# Substitutions in a nanobody against a Haloferacaceae response regulator

The surface that the nanobody covers combines an extended stretch near the target's N-terminus with neighbouring helices and the loops beside them. It is rich in acidic side chains, interspersed with small polar and nonpolar ones. The target is a response regulator of citrate/malate metabolism from Haloferacaceae, and the sequence used here may represent a single domain.

Target sequence: MERERDKHGQYSSQITLEDVLDVLSSADTPVLTAKHVADALDCSSESARQKLHQLHEEGRVGKMDVGARAVVWWPAE

Starting nanobody: QLQLVESGGGLVQAGGSMRLSCAASRNLRNYRKGWHRQAPGKQRELVAKIVARRTNYADSVKGRFTISRDNTKNTVYLQMNSLKVEDTAVYYCAADHFWTGDSYWGQGTQVTVSS

All structures and binding outcomes described here are computed, and none has been checked by experiment. Each candidate adds one substitution to the working design, the best sequence so far, and is compared with it.

## F98Y

In the starting nanobody, F98 of CDR3 rests against target A40. With tyrosine in its place, predicted binding is weaker. The candidate has no reliable modelled pose, but the added hydroxyl may be poorly accommodated beside a nonpolar alanine.

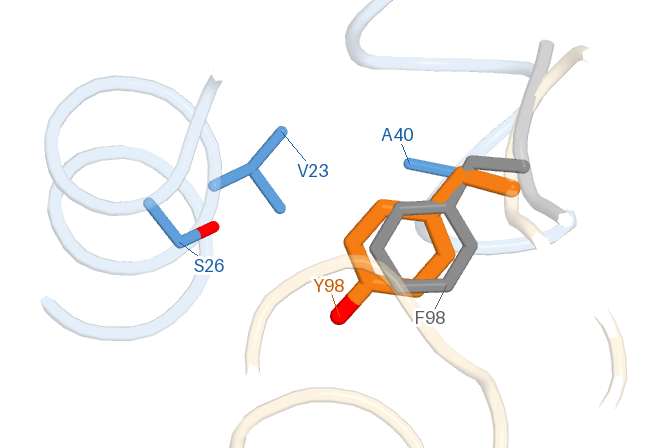
F98Y, with the old side chain in gray, the new one in orange, and target V23, S26 and A40 in blue. Throughout, dashed lines are the polar contacts of just the one model drawn; only those that persist from model to model count as bonds in the text.

## R54T

Binder R54, in CDR2, lies against target Y11 and I15 and hydrogen-bonds to the backbone of S13 and L41. Threonine brings a large predicted loss. The complex cannot be placed with confidence, plausibly because a short, branched side chain cannot span these separate parts of the target.

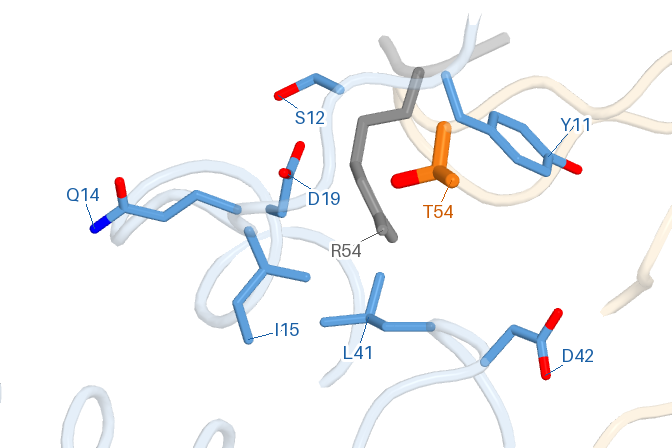
R54T, with target residues including Y11, I15, D19 and L41.

## R54N

Asparagine is next to replace the arginine that links the target backbone at S13 and L41. This candidate is expected to be a much weaker binder, and its pose is uncertain. An amide can donate hydrogen bonds, but it probably lacks the reach and positive charge that suit this acidic surface.

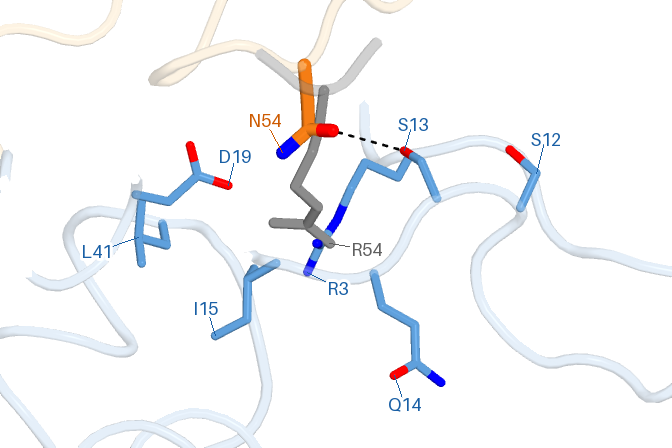
R54N, with target residues including S13, I15, D19 and L41.

## W99N

W99 in the binder's CDR3 covers target A27, L32, H36 and A40 and hydrogen-bonds to the backbone of H36. Predicted binding is far weaker with asparagine. No dependable pose emerges, although a small polar group is likely a poor match for this largely nonpolar patch.

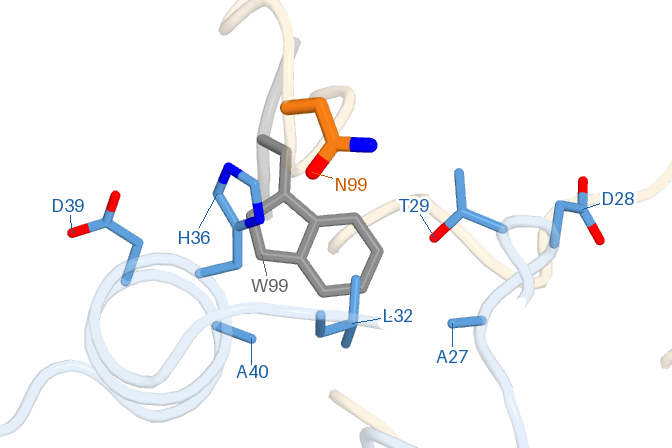
W99N, with target residues including A27, L32, H36 and A40.

## R32P

In CDR1, binder R32 donates a hydrogen bond to the backbone of target D39. Substituting proline produces a large predicted loss and leaves the binding geometry unresolved. Proline cannot donate such a bond, and its ring may also distort the nanobody's backbone.

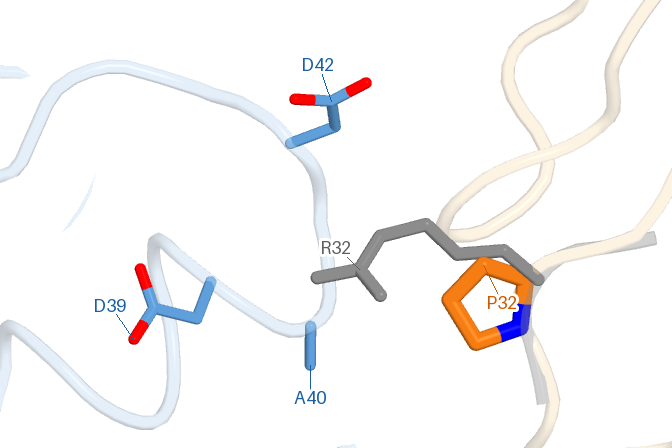
R32P laid onto the earlier design's pose, with target D39, A40 and D42.

## N30F

Binder N30, also in CDR1, hydrogen-bonds to the backbone of target S26. The phenylalanine candidate is expected to bind much more weakly. Its contacts cannot be assigned reliably, but a bulky ring with no hydrogen-bonding group presumably fits badly where an amide meets the target's main chain.

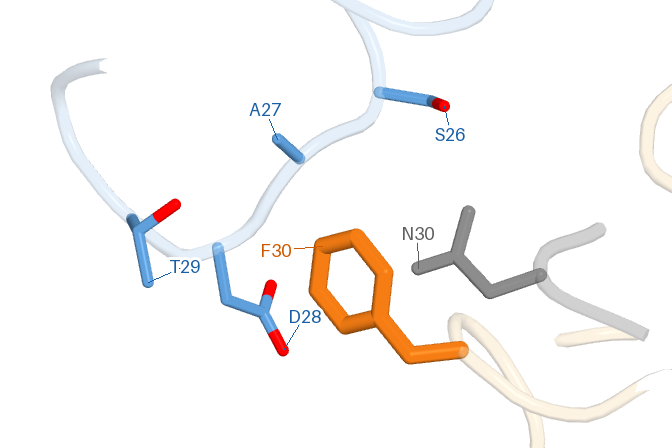
N30F beside target S26, A27, D28 and T29.

## R54K

Lysine preserves the positive charge of binder R54, which touches target Y11, S13, I15 and L41. The result is a large predicted loss, with no trustworthy pose. Charge alone therefore seems insufficient. Together with threonine and asparagine, lysine points to a need for arginine's long reach and its flat guanidinium group, which can donate hydrogen bonds in several directions.

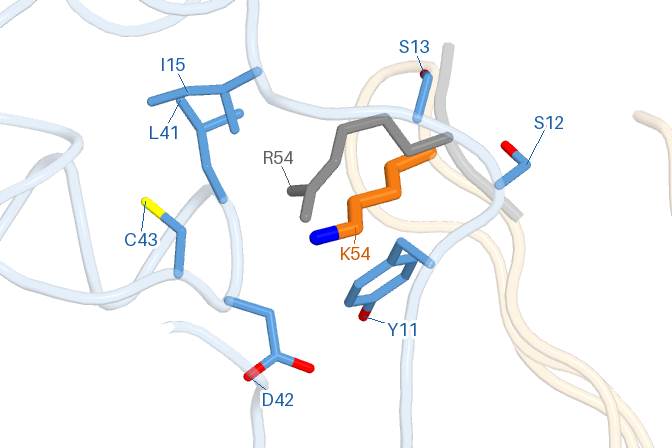
R54K laid onto the earlier design's pose, with target residues including Y11, S13, I15 and L41.

## R32T

Threonine offers a short polar side chain in place of binder R32, the partner of the target backbone at D39. Predicted binding is much weaker. The model settles on no convincing arrangement, and the likely difficulty is that a neutral hydroxyl so near the main chain cannot replace a long, charged donor.

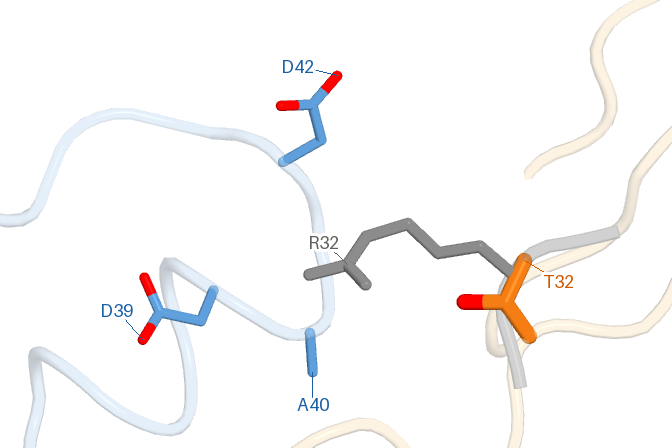
R32T near target D39, A40 and D42.

## R32K

The same arginine, with its hydrogen bond to target D39, now becomes lysine. Predicted binding is far stronger, and R32K enters the working design. Binder K32 keeps the backbone bond, packs against target A40 and D42, and forms a salt bridge with D42. Unlike proline and threonine, lysine retains both length and charge, and its compact tip may fit between these acceptors better than arginine's broad one.

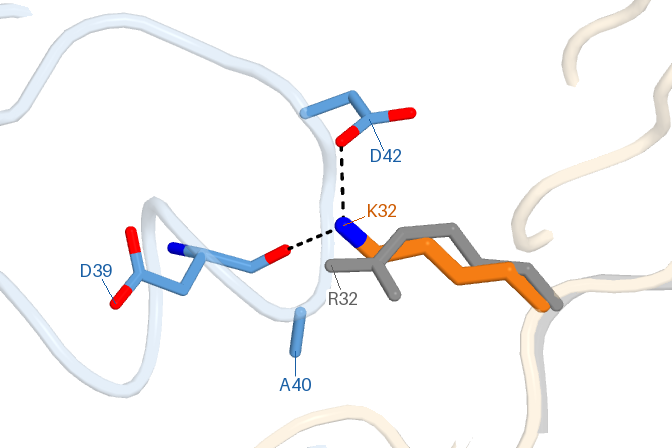
R32K near target D39, A40 and D42.

## F98V

Valine keeps binder position 98 nonpolar while removing the ring that contacts target A40. A large predicted loss follows, and the pose becomes unreliable. Taken with the tyrosine result, this suggests that the position needs a side chain that is both large and wholly nonpolar.

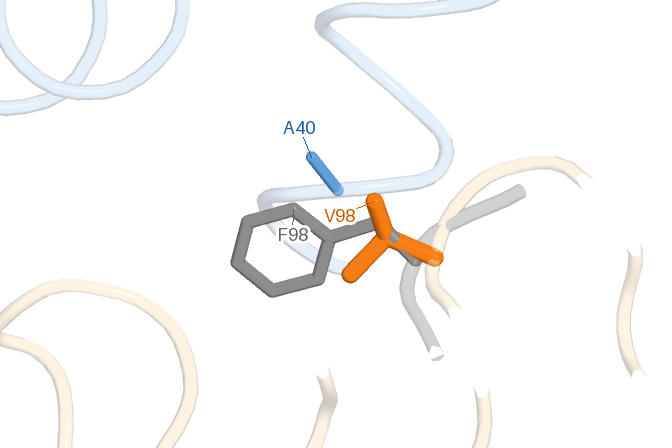
F98V beside target A40.

## H97L

H97 in the binder's CDR3 only grazes target D28. With leucine there, the nanobody is expected to be a much weaker binder. There is no secure pose to inspect, and so marginal an original contact does not explain the result. One possibility is that a hydrophobic residue here alters the shape of the loop.

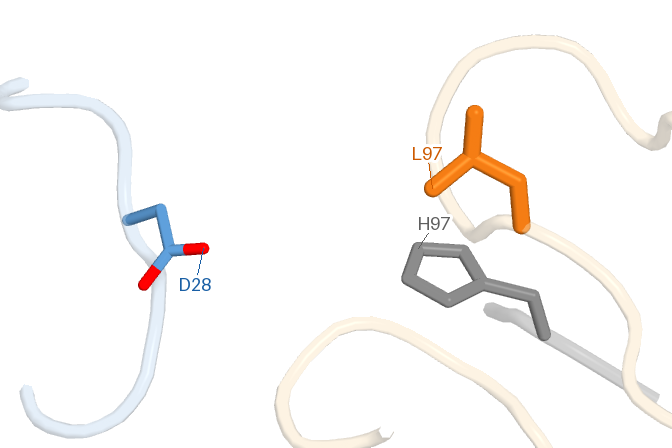
H97L beside target D28.

## T55N

Binder T55, in CDR2, hydrogen-bonds to target S12 through both its backbone and its side chain. Changing it to asparagine makes predicted binding far weaker. N55 holds no consistent contact with the target, and binder K49, V51 and R54 all lose their packing against target Y11. Threonine's branched side chain favors an extended backbone, so it may help align this part of CDR2 with the target strand.

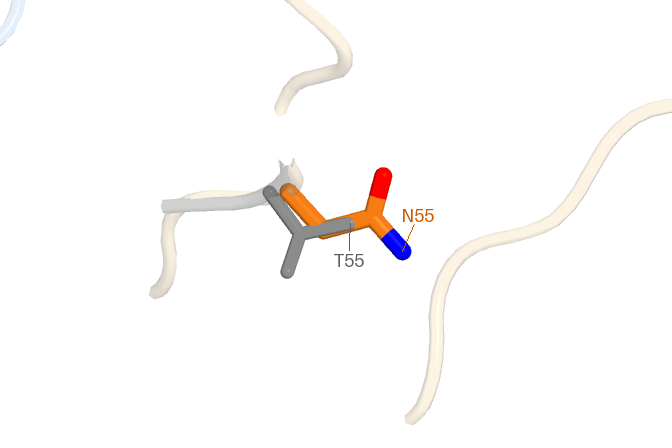
T55N, with the old binder laid onto the new pose and no target residue close enough to be drawn.

## W99L

In the working design, binder W99 contacts target V23, A27, L32, H36 and A40 and bonds to the backbone of H36. Leucine gives a predicted gain and is carried forward, making the working design R32K/W99L.

L99 itself packs only against target H36, and the pose shifts. Binder N27 gains a hydrogen bond to target D28, while binder N30 and K32 settle against target D28 and D39, respectively. In exchange, N30 loses its bond to target S26, K32 its packing on target D42, and binder V51 its contact with target Y11. Leucine may preserve the nonpolar character that asparagine lacks while being small enough to let CDR1 seat more favorably.

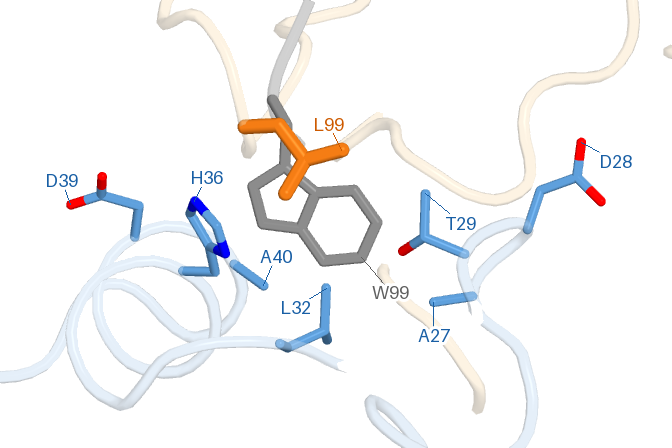
W99L, with target residues including A27, D28, L32, H36 and A40.

## R29H

R29 in the binder's CDR1 lies along target S26, A27 and D28. Histidine at this position causes a large predicted loss. H29 touches only S26, and the pose moves. Binder N30 gains hydrogen bonds to target S26 and D28, and binder V51 trades target A40 for Y11, but binder N27 loses its bond to target D28 and binder K32 its packing on target D39. The rigid ring may thus be costly because it partly undoes the arrangement reached with W99L.

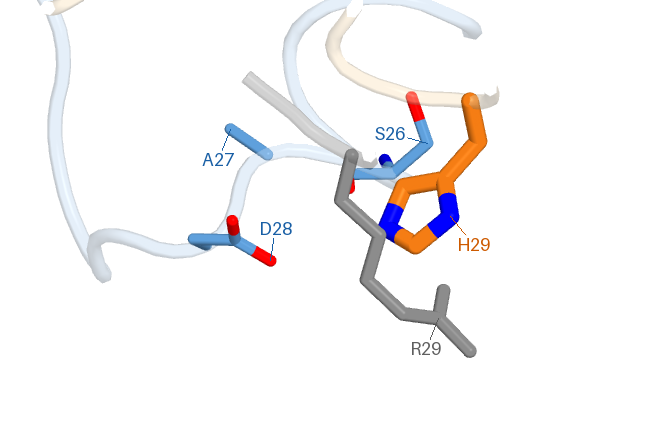
R29H alongside target S26, A27 and D28.

## H97N

Binder H97, which now has no persistent contact with the target, is replaced by asparagine. The candidate is expected to be a far stronger binder, and the working design becomes R32K/H97N/W99L. N97 makes no lasting contact either, but its neighbour F98 gains packing against target A27. The effect is probably indirect: a small polar residue may let CDR3 present F98 in a way that histidine and leucine do not.

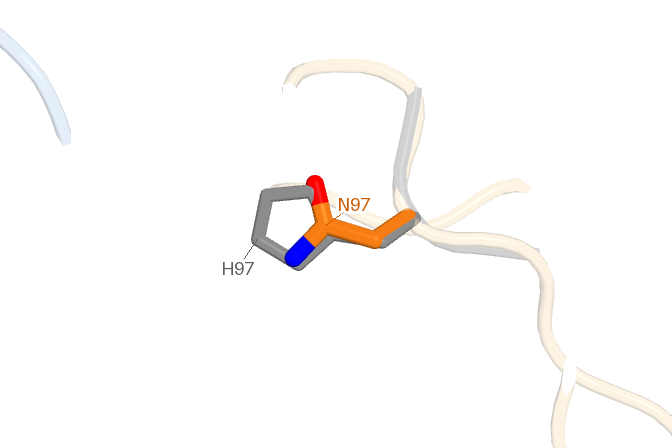
H97N, with no target residue close enough to be drawn.

## V51L

In CDR2, binder V51 sits against target A40. Predicted binding is weaker with the larger leucine. L51 still reaches A40, but binder A52 loses contact with target V23, and binder F98 with target A27. The extra bulk may hold the two surfaces apart.

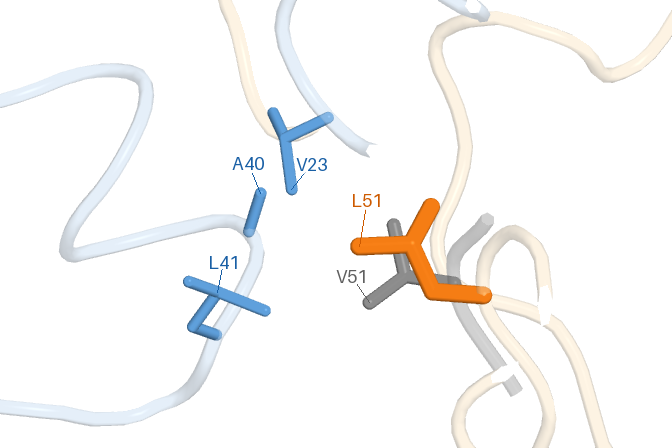
V51L among target V23, A40 and L41.

## R29N

Asparagine replaces binder R29, which at this stage rests on target A27 and D28. Predicted binding is essentially unchanged, and the working design keeps arginine. N29 only brushes target S26, A27 and D28, so arginine's packing and charge appear dispensable. The loss with histidine more likely reflects that ring's shape, although the two substitutions are made in different backgrounds.

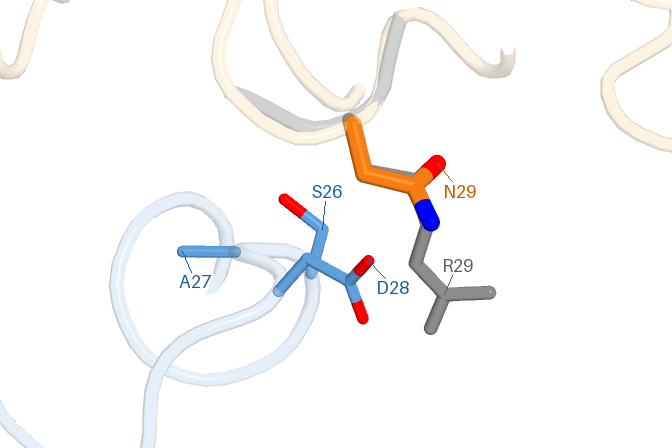
R29N alongside target S26, A27 and D28.

## Y57F

Binder Y57, in CDR2, makes only glancing contact with target Q10. Removing its hydroxyl yields neither a clear predicted gain nor a loss, and tyrosine is retained. F57 is just as peripheral, which suggests that the hydroxyl contributes little to the interface.

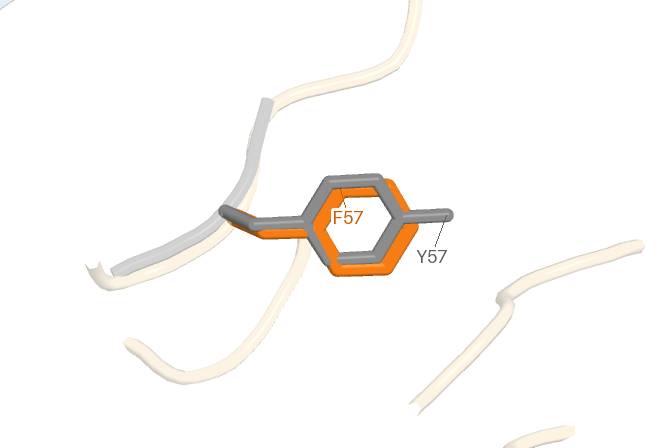
Y57F, with no target residue near enough to appear.

## R53F

R53 in the binder's CDR2 forms a salt bridge with target D22. With phenylalanine, the candidate is expected to bind about as well as the working design, and the substitution is not adopted. F53 packs against D22, while binder F98 loses its contact with target A27. Either the salt bridge adds little, as is common for exposed ion pairs, or the new packing offsets what is lost.

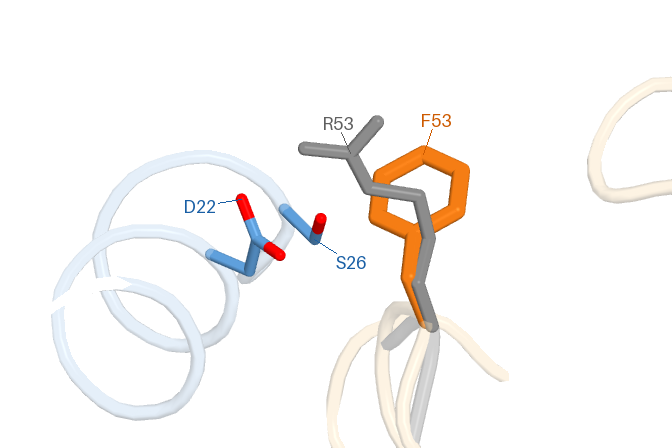
R53F beside target D22 and S26.

## R32K/H97N/W99L and what the target favors

The best design in the series is R32K/H97N/W99L. Its predicted binding is far stronger than that of the starting nanobody, and its interface is modelled with confidence.

Final nanobody: QLQLVESGGGLVQAGGSMRLSCAASRNLRNYKKGWHRQAPGKQRELVAKIVARRTNYADSVKGRFTISRDNTKNTVYLQMNSLKVEDTAVYYCAADNFLTGDSYWGQGTQVTVSS

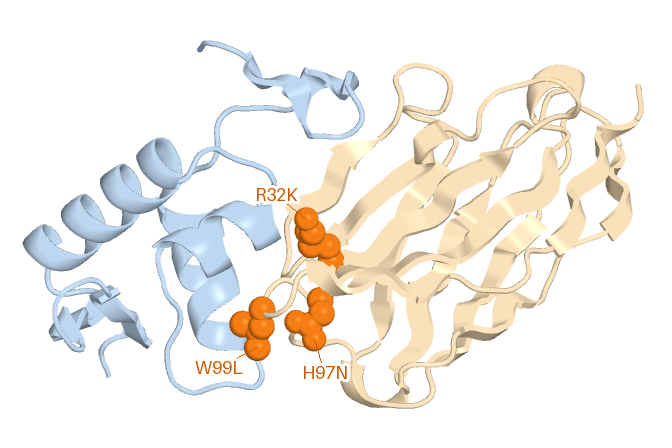
The final complex, with the target in pale blue, the binder in pale orange, and the side chains of R32K/H97N/W99L as orange spheres.

The predictions favor specific basic side chains against this acidic surface, and lysine and arginine are not interchangeable. Binder position 32 does best with lysine, which reaches both the backbone of target D39 and the carboxylate of D42. Position 54 favors arginine, which in the final model bonds to the backbone of target S13, lies against I15 and pairs with D19. Salt bridges from binder K49 to target D6 and D42, and from binder D96 to target K7, extend this network, although no candidate tests them.

In CDR3, the predictions favor phenylalanine at 98, against target A27, L32, D39 and A40, and leucine at 99, against target H36. Asparagine at 97 appears to support this loop without engaging the target. Elsewhere on the binder, asparagine at 30, valine at 51 and threonine at 55 each outperform the one alternative tried. Positions 53 and 57 tolerate phenylalanine, and position 29 tolerates asparagine.

The predictions argue against short or neutral residues at binder positions 32 and 54, a hydroxylated or smaller side chain at 98, and a small polar one at 99. They also disfavor leucine at 97, histidine at 29, asparagine at 55 and added bulk at 30 or 51. Across the series, the better modelled designs appear to be those whose side chains let the neighbouring loops sit well on the target, even when the substituted residue itself touches little.